# Nanobody substitutions against a 2Fe-2S cluster binding protein

The target was a 2Fe-2S iron-sulfur cluster binding domain-containing protein from the Terrabacteria group.

Target sequence: MAPKAGNDRLYQVVFDLPGGARTIEIGGDEFLLDAARRAGIKLPSLCERGWCCTCAVKVLSGTIDQSASLRYYEEDRRAGFALICTGRPRSDLSLRPGAVEEMRAHRDTSHLPVPRGTRAPHITSLPEQPS

Starting nanobody, numbered sequentially along the chain: QVQLQESGGGLVQAGGSLRLSCAVSGSSISNLYMGWYRQAPGKQREFVASIDSGGRTIYRDSVKGRFTISRDNAKNTVYLQMNSLKPEDTAVYYCNALWEDPDDPDYFELYWGQGTQVTVSS

This is the structural model for those sequences.
């Protein structure tokens, strides 16, 4: 059961980092990545739209609202992954960041899209296709 | 190639309003996920607001109710209406576009504008 958006409660969120765990308080309407940045915790990101998986974490415990994410699947939630650039806490959390390769492997095994970025250098210079 | 040009920044007193514009060339904004980000001196860039191809909007908590993202497909332009401005909104504001390959969702492109300065005096 995930809490609804608009939750004013502060949650205790543990980031399990290589240099030691960091715990911070994060509001229910805050993006987890934004809150981590304000606390000086450097975490991977790229698209910041809940798409590319760069910001992936393994959810060790707790519930995260992913409704703001462009490409987040129920299979991701069941496998214990979250995209923190567009994820908001709905409980106290324990998270292991740096899970992009694990999440991509899960996506591949589950036959879900595996974000790869641009195809080739000339493609990155030419997405000028109008519709 | 997609190009983004921001405009509309300036100096405004706290409580005031500004409207930012992002003119897009090289692709129709109807095919893009458009967004605004900001970066204050000495801070990391942060997400402000986004609008997807179907018109769904997302806002960071601190700007909800004060800022409105919108688009005009005919002018190929995205707007950020900024009301009730606070000194902590002072930053360079960047327009951003995410293009998702419609034939292969594994691929995407990110495009950034040059930025427009917003300064809110107390």
């Amino acid at each position: 059961m995930a809490p609804k958006a608009g939750n004013d409660r502060l949650y205790q969120v543990v980031f399990d980092l290589p240099g030691g765990a960091r715990t911070i308080e994060i509001g229910g309407d805050e993006f987890l990545l934004d809150a981590a940045r304000r606390a000086g915790i450097k975490l991977p990101s790229l698209c910041e739209r809940g798409w590319c998986c760069t910001c992936a974490v393994k959810v060790l415990s707790g519930t995260i609202d992913q409704s703001a994410s462009l490409r987040y699947y129920e299979e991701d939630r069941r496998a214990g992954f979250a995209l923190i650039c567009t994820g908001r806490p709905r409980s106290d959390l324990s998270l292991r960041p740096g899970a992009v390769e694990e999440m991509r492997a899960h996506r591949d095994t589950s036959h879900l899209p595996v974000p790869r970025g641009t195809r080739a250098p000339h493609i990155t210079s030419l997405p000028e296709q109008p519709s | 190639q997609v190009q983004l040009q921001e405009s509309g920044g300036g100096l405004v007193q706290a409580g005031g309003s500004l409207r930012l514009s992002c003119a897009v060339s090289g692709s129709s904004i109807s095919n893009l996920y458009m967004g605004w980000y900001r970066q204050a001196p000495g801070k990391q860039r942060e997400f402000v607001a986004s609008i997807d191809s179907g018109g769904r909007t997302i806002y960071r908590d601190s700007v909800k109710g004060r800022f409105t993202i919108s688009r005009d497909n005919a002018k190929n332009t995205v707007y950020l209406q900024m009301n009730s401005l606070k000194p902590e909104d002072t930053a360079v504001y960047y327009c951003n576009a995410l293009w998702e390959d419609p034939d292969d969702p594994d691929y995407f492109e990110l495009y950034w504008g040059q930025g427009t300065q917003v300064t809110v005096s107390s």

All structures and binding effects described here come from computation, not measurement.

Variant 1. N96Y replaced a CDR3 asparagine that hydrogen-bonded to target R49. Predicted affinity decreased sharply, and the starting design remained the incumbent. The variant could not be placed reliably on the target. A tyrosine ring may have been too bulky for a site where a short polar side chain met the arginine.

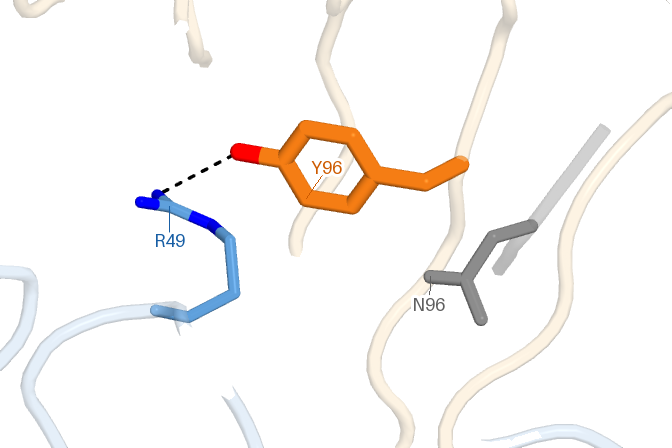
N96Y beside target R49, with the old side chain in gray, the new one in orange and target residues in blue. The close-ups each come from a single predicted structure, whose polar contacts are dashed; the description keeps to bonds found in a majority of the models.

Variant 2. E100L+L110P changed two CDR3 residues. E100 had packed against and hydrogen-bonded to target W51 and formed a salt bridge with target R71, while L110 lay against target L46 and C47. The pair decreased predicted affinity and was dropped. No dependable binding geometry emerged. Leucine cannot replace the polar bonds of a carboxylate, and proline restricts the backbone, so either substitution could have been responsible.

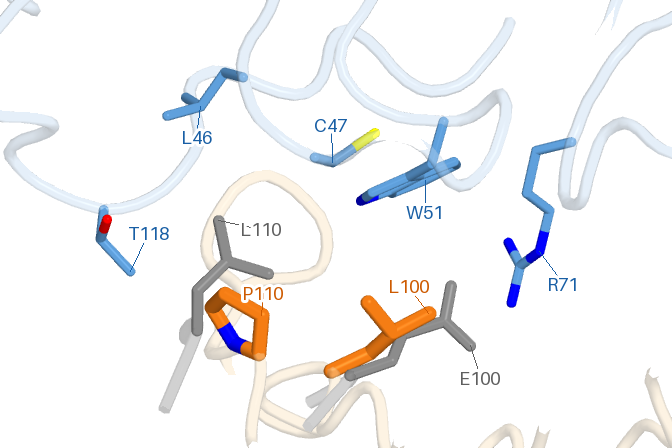
E100L+L110P with target L46, C47, W51, R71 and T118.

Variant 3. S50L enlarged a CDR2 serine that only grazed target R49. Predicted affinity was essentially unchanged, and the incumbent stayed. The leucine brushed target R49, A68 and L70 without packing firmly. Elsewhere, binder E109 and Y111 gained contacts with target A120 and I123, while binder P105 left target P113. The extra bulk apparently found little useful surface to bury.

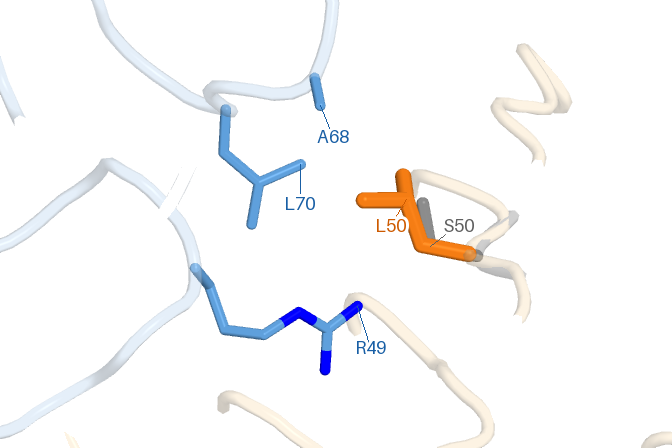
S50L with target R49, A68 and L70, the old binder overlaid on the new pose.

Variant 4. R56I replaced a CDR2 arginine that had no stable contact with the target. There was no appreciable change in predicted affinity, so the substitution was not kept. Isoleucine also failed to engage the target, and binder D61, D106 and F108 lost some packing. The position seemed to contribute little, whether charged or hydrophobic.

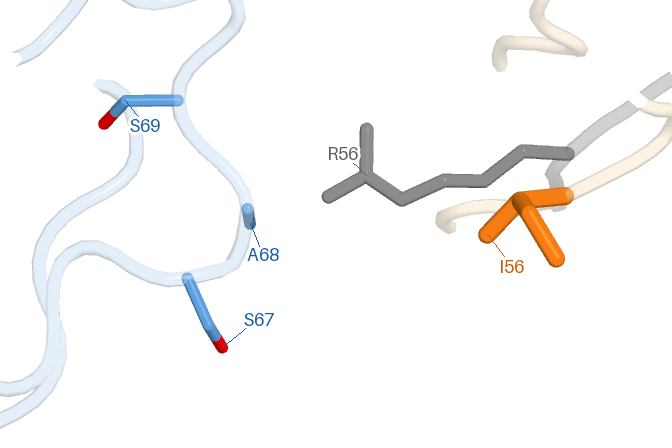
R56I with target S67, A68 and S69.

Variant 5. G35Y added a side chain in CDR1, where glycine had made only a glancing contact with target R49. Predicted affinity increased, and this variant became the incumbent. The tyrosine packed against R49 and the pose shifted. Binder R60 gained a salt bridge with target D29, and binder Q44 bonded to the backbone of target D34, although binder Y33, P105 and D106 lost contacts. An aromatic face suits the flat, charged end of an arginine, which may explain the gain, though the shift could also have contributed.

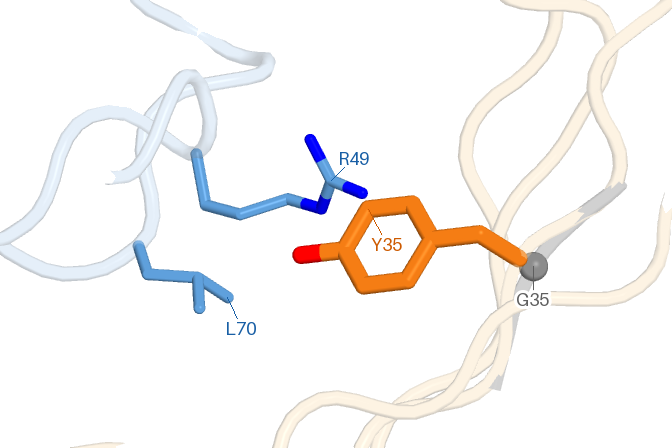
G35Y with target R49 and L70, the old binder overlaid on the new pose.

Variant 6. Y107L replaced a CDR3 tyrosine that hydrogen-bonded to target R116 and lay along the target loop from R116 to R119. A decrease in predicted affinity followed, and the tyrosine was retained. Leucine packed only against R119. Binder D104 also lost its salt bridge to that arginine, and binder D106 lost packing on target R116 and a backbone bond to target G117. The broad ring and its hydroxyl probably helped hold this part of CDR3 against the loop.

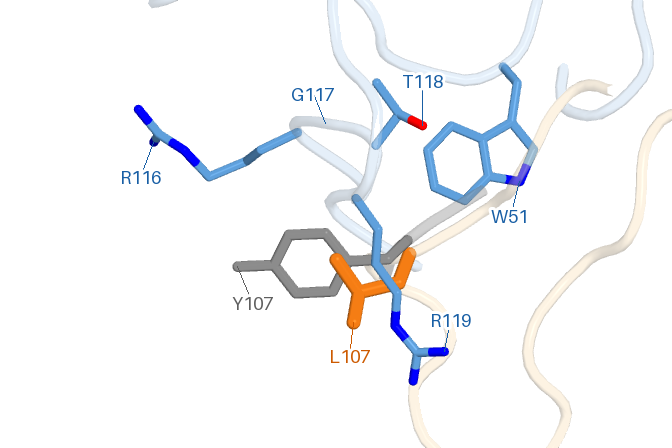
Y107L with target W51, R116, G117, T118 and R119.

Variant 7. D106T altered a CDR3 aspartate that packed against target P115 and R116, formed a salt bridge with R116, and paired its backbone with those of R116 and G117. The substitution increased predicted affinity and joined G35Y in the incumbent. Threonine kept the packing and backbone bonds without the salt bridge, and binder E109 gained contacts with target T118 and R119. Backbone pairing seemed to matter more here than charge. Threonine's branched side chain favors an extended backbone and may have supported that pairing.

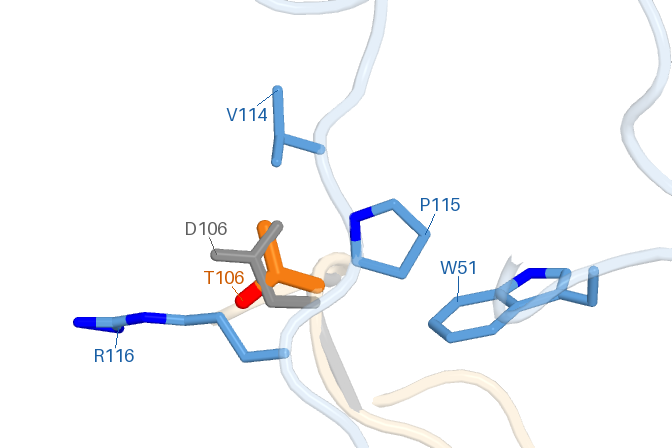
D106T with target W51, V114, P115 and R116.

Variant 8. F108G removed a CDR3 ring that nestled among target L46, C47, W51, C52, G117 and T118. The residue's backbone had also hydrogen-bonded to the last two. Predicted affinity decreased steeply, and the variant was discarded. Its position on the target was uncertain. Glycine would leave the largely hydrophobic site empty and make the loop more flexible, suggesting that F108 was a central anchor.

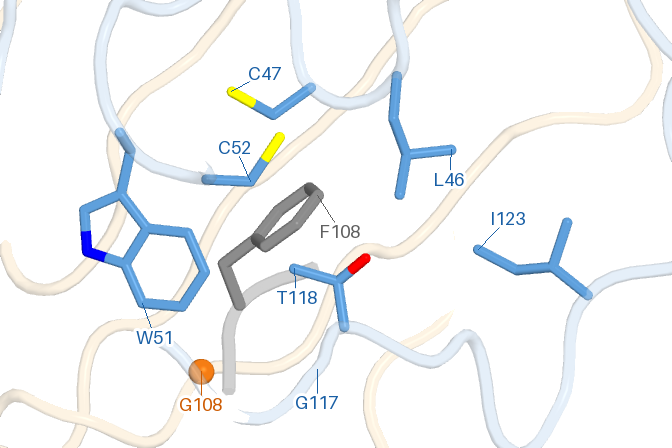
F108G with target L46, C47, W51, C52, G117, T118 and I123.

Variant 9. D52R+N96S combined a change at a CDR2 aspartate lacking any persistent target contact with one at the asparagine bonded to target R49. Together they increased predicted affinity, and both were carried forward. Binder R52 reached target L70, S96 preserved the hydrogen bond to R49, and binder L98 gained packing against target W51. The long arginine may have added useful contact, while serine met R49 with less bulk, in contrast to the earlier tyrosine. Neither substitution was tested alone, so the credit could not be divided.

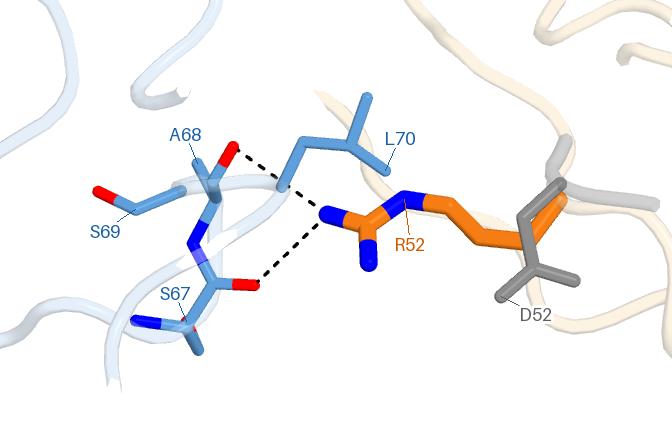
D52R with target S67, A68, S69 and L70.

Variant 10. E100S+D101F replaced two CDR3 acids. E100 had packed against and hydrogen-bonded to target W51 and paired with target R71, while D101 formed a salt bridge with target R119. The result was a large decrease in predicted affinity, leaving the incumbent in place. S100 still touched W51 and F101 lay against R119, but the polar bonds were gone. Binder Q44 and E109 also lost hydrogen bonds. Packing alone probably could not replace charge pairing on this arginine-rich surface, although the cost of each substitution was unresolved.

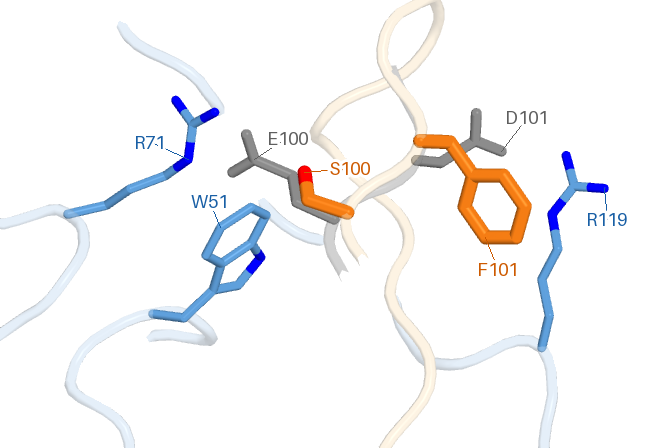
E100S+D101F with target W51, R71 and R119.

Variant 11. Y33H exchanged a CDR1 tyrosine resting against target L70 for a smaller, more polar ring. Predicted affinity increased, making this the new incumbent. Histidine kept the L70 contact, while binder L110 gained packing against target T124 and binder L98 lost it against target W51. These small differences did not clearly explain the improvement.

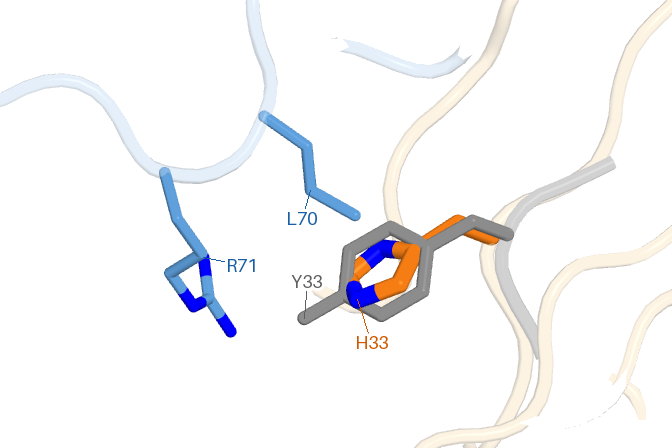
Y33H with target L70 and R71.

Variant 12. S96N+T106D restored two starting residues in CDR3. S96 had hydrogen-bonded to target R49, and T106 had packed against target P115 and R116 while pairing with the backbone of R116 and G117. With both reverted, predicted affinity decreased, so serine and threonine stayed. N96 still bonded to R49, and D106 kept the backbone pairing, but it lost P115 and formed no salt bridge. Binder F108 lost target C52 and binder E109 lost bonds to target T118 and R119, while binder P105 gained a backbone bond to target R71. The outcome agreed with the earlier preference for T106, but did not isolate the role of position 96.

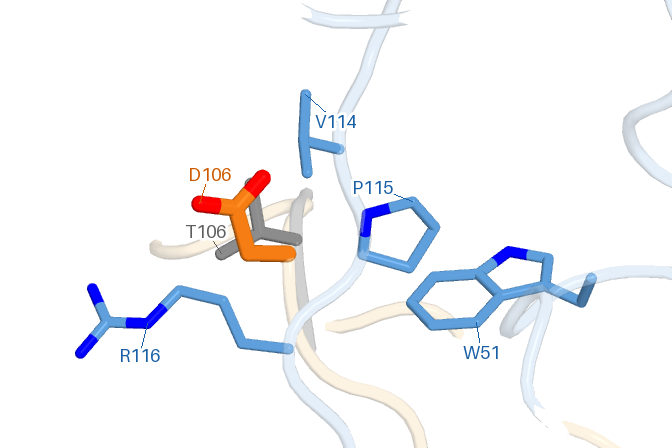
T106D with target W51, V114, P115 and R116.

Variant 13. E109M replaced a CDR3 glutamate that hydrogen-bonded to target T118 and the backbone of R119 and A120, and also packed against A120. Predicted affinity held about level, and the incumbent was kept. Methionine packed against R119 and A120, and binder F108 gained a backbone bond to R119, while binder Y107 and L110 lost some packing. The new contacts may have offset those lost, suggesting that the glutamate's hydrogen bonds were replaceable.

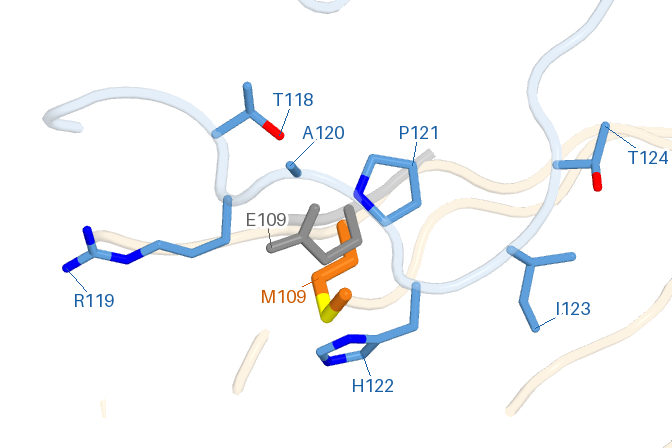
E109M with the target stretch from T118 to T124.

Variant 14. Y35L+L110Y changed the CDR1 tyrosine lying against target R49 and the CDR3 leucine touching target C47, R49 and T124. Predicted affinity decreased markedly, and neither substitution was adopted. The modelled complex was too uncertain to assign contacts. Losing the ring at position 35, crowding the site at position 110, or both could have disrupted the fit around R49.

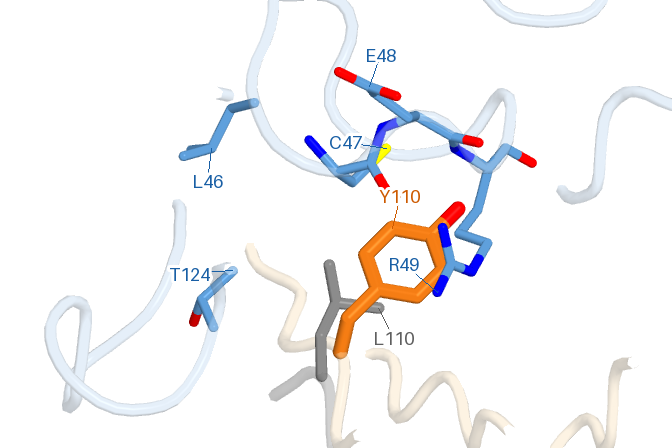
L110Y with target L46, C47, E48, R49 and T124, the variant overlaid on the earlier design's pose.

Variant 15. Y59F removed the hydroxyl from a CDR2 tyrosine that scarcely reached target R88. The substitution left predicted affinity about where it was and was not carried forward. F59 hydrogen-bonded to R88 through its backbone, which needs no particular side chain. The hydroxyl appeared to matter little.

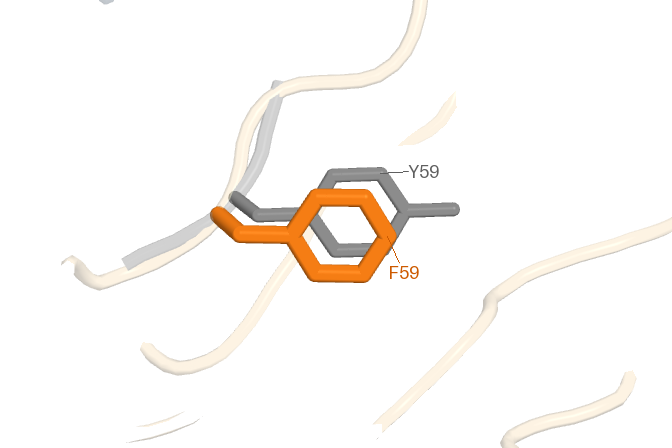
Y59F, with no target residue near enough to be drawn.

The best design was variant 11, which carried Y33H+G35Y+D52R+N96S+D106T. Its predicted affinity was far higher than that of the starting nanobody, and its interface was modelled with confidence.

Final sequence: QVQLQESGGGLVQAGGSLRLSCAVSGSSISNLHMYWYRQAPGKQREFVASIRSGGRTIYRDSVKGRFTISRDNAKNTVYLQMNSLKPEDTAVYYCSALWEDPDDPTYFELYWGQGTQVTVSS

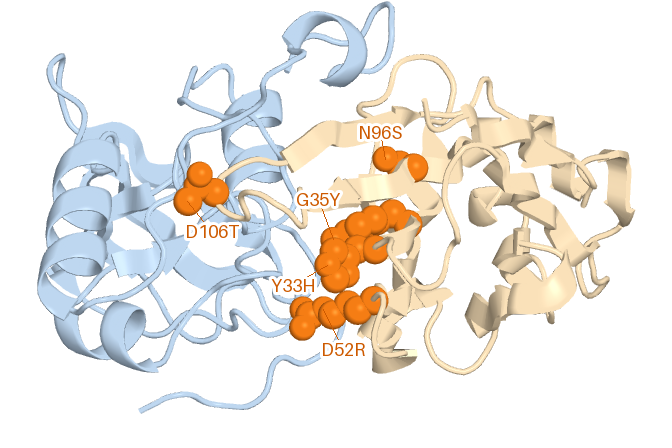
The whole final complex, with the target in pale blue, the binder in pale orange and side chains that differ from the start as orange spheres.

The predictions favored a binder that surrounded target R49, with an aromatic ring at position 35, a small hydrogen-bonding residue at 96, and further contacts from Y37, L98 and L110. In CDR3, they favored F108 in the hydrophobic site by target L46, C47, W51 and C52, with T106 and Y107 laid along target P115 to R119. Acids at binder positions 100 and 101, facing target R71 and R119, were favored as a pair.

Near target L70, the preferred design had H33 and R52, the latter also bonding to the backbone of target S67 and S69. Framework residues extended the interface, including binder F47 against target F31 and R60 paired with target D29, though these were never varied. Binder positions 50, 56, 59 and 109 tolerated the substitutions tried without a predicted gain.

The predictions argued against a bulky ring at binder position 96, losing the ring at 107 or 108, returning to aspartate at 106, and removing both acids at 100 and 101. Proline and tyrosine at 110 also called for caution, although each was tested only alongside another substitution.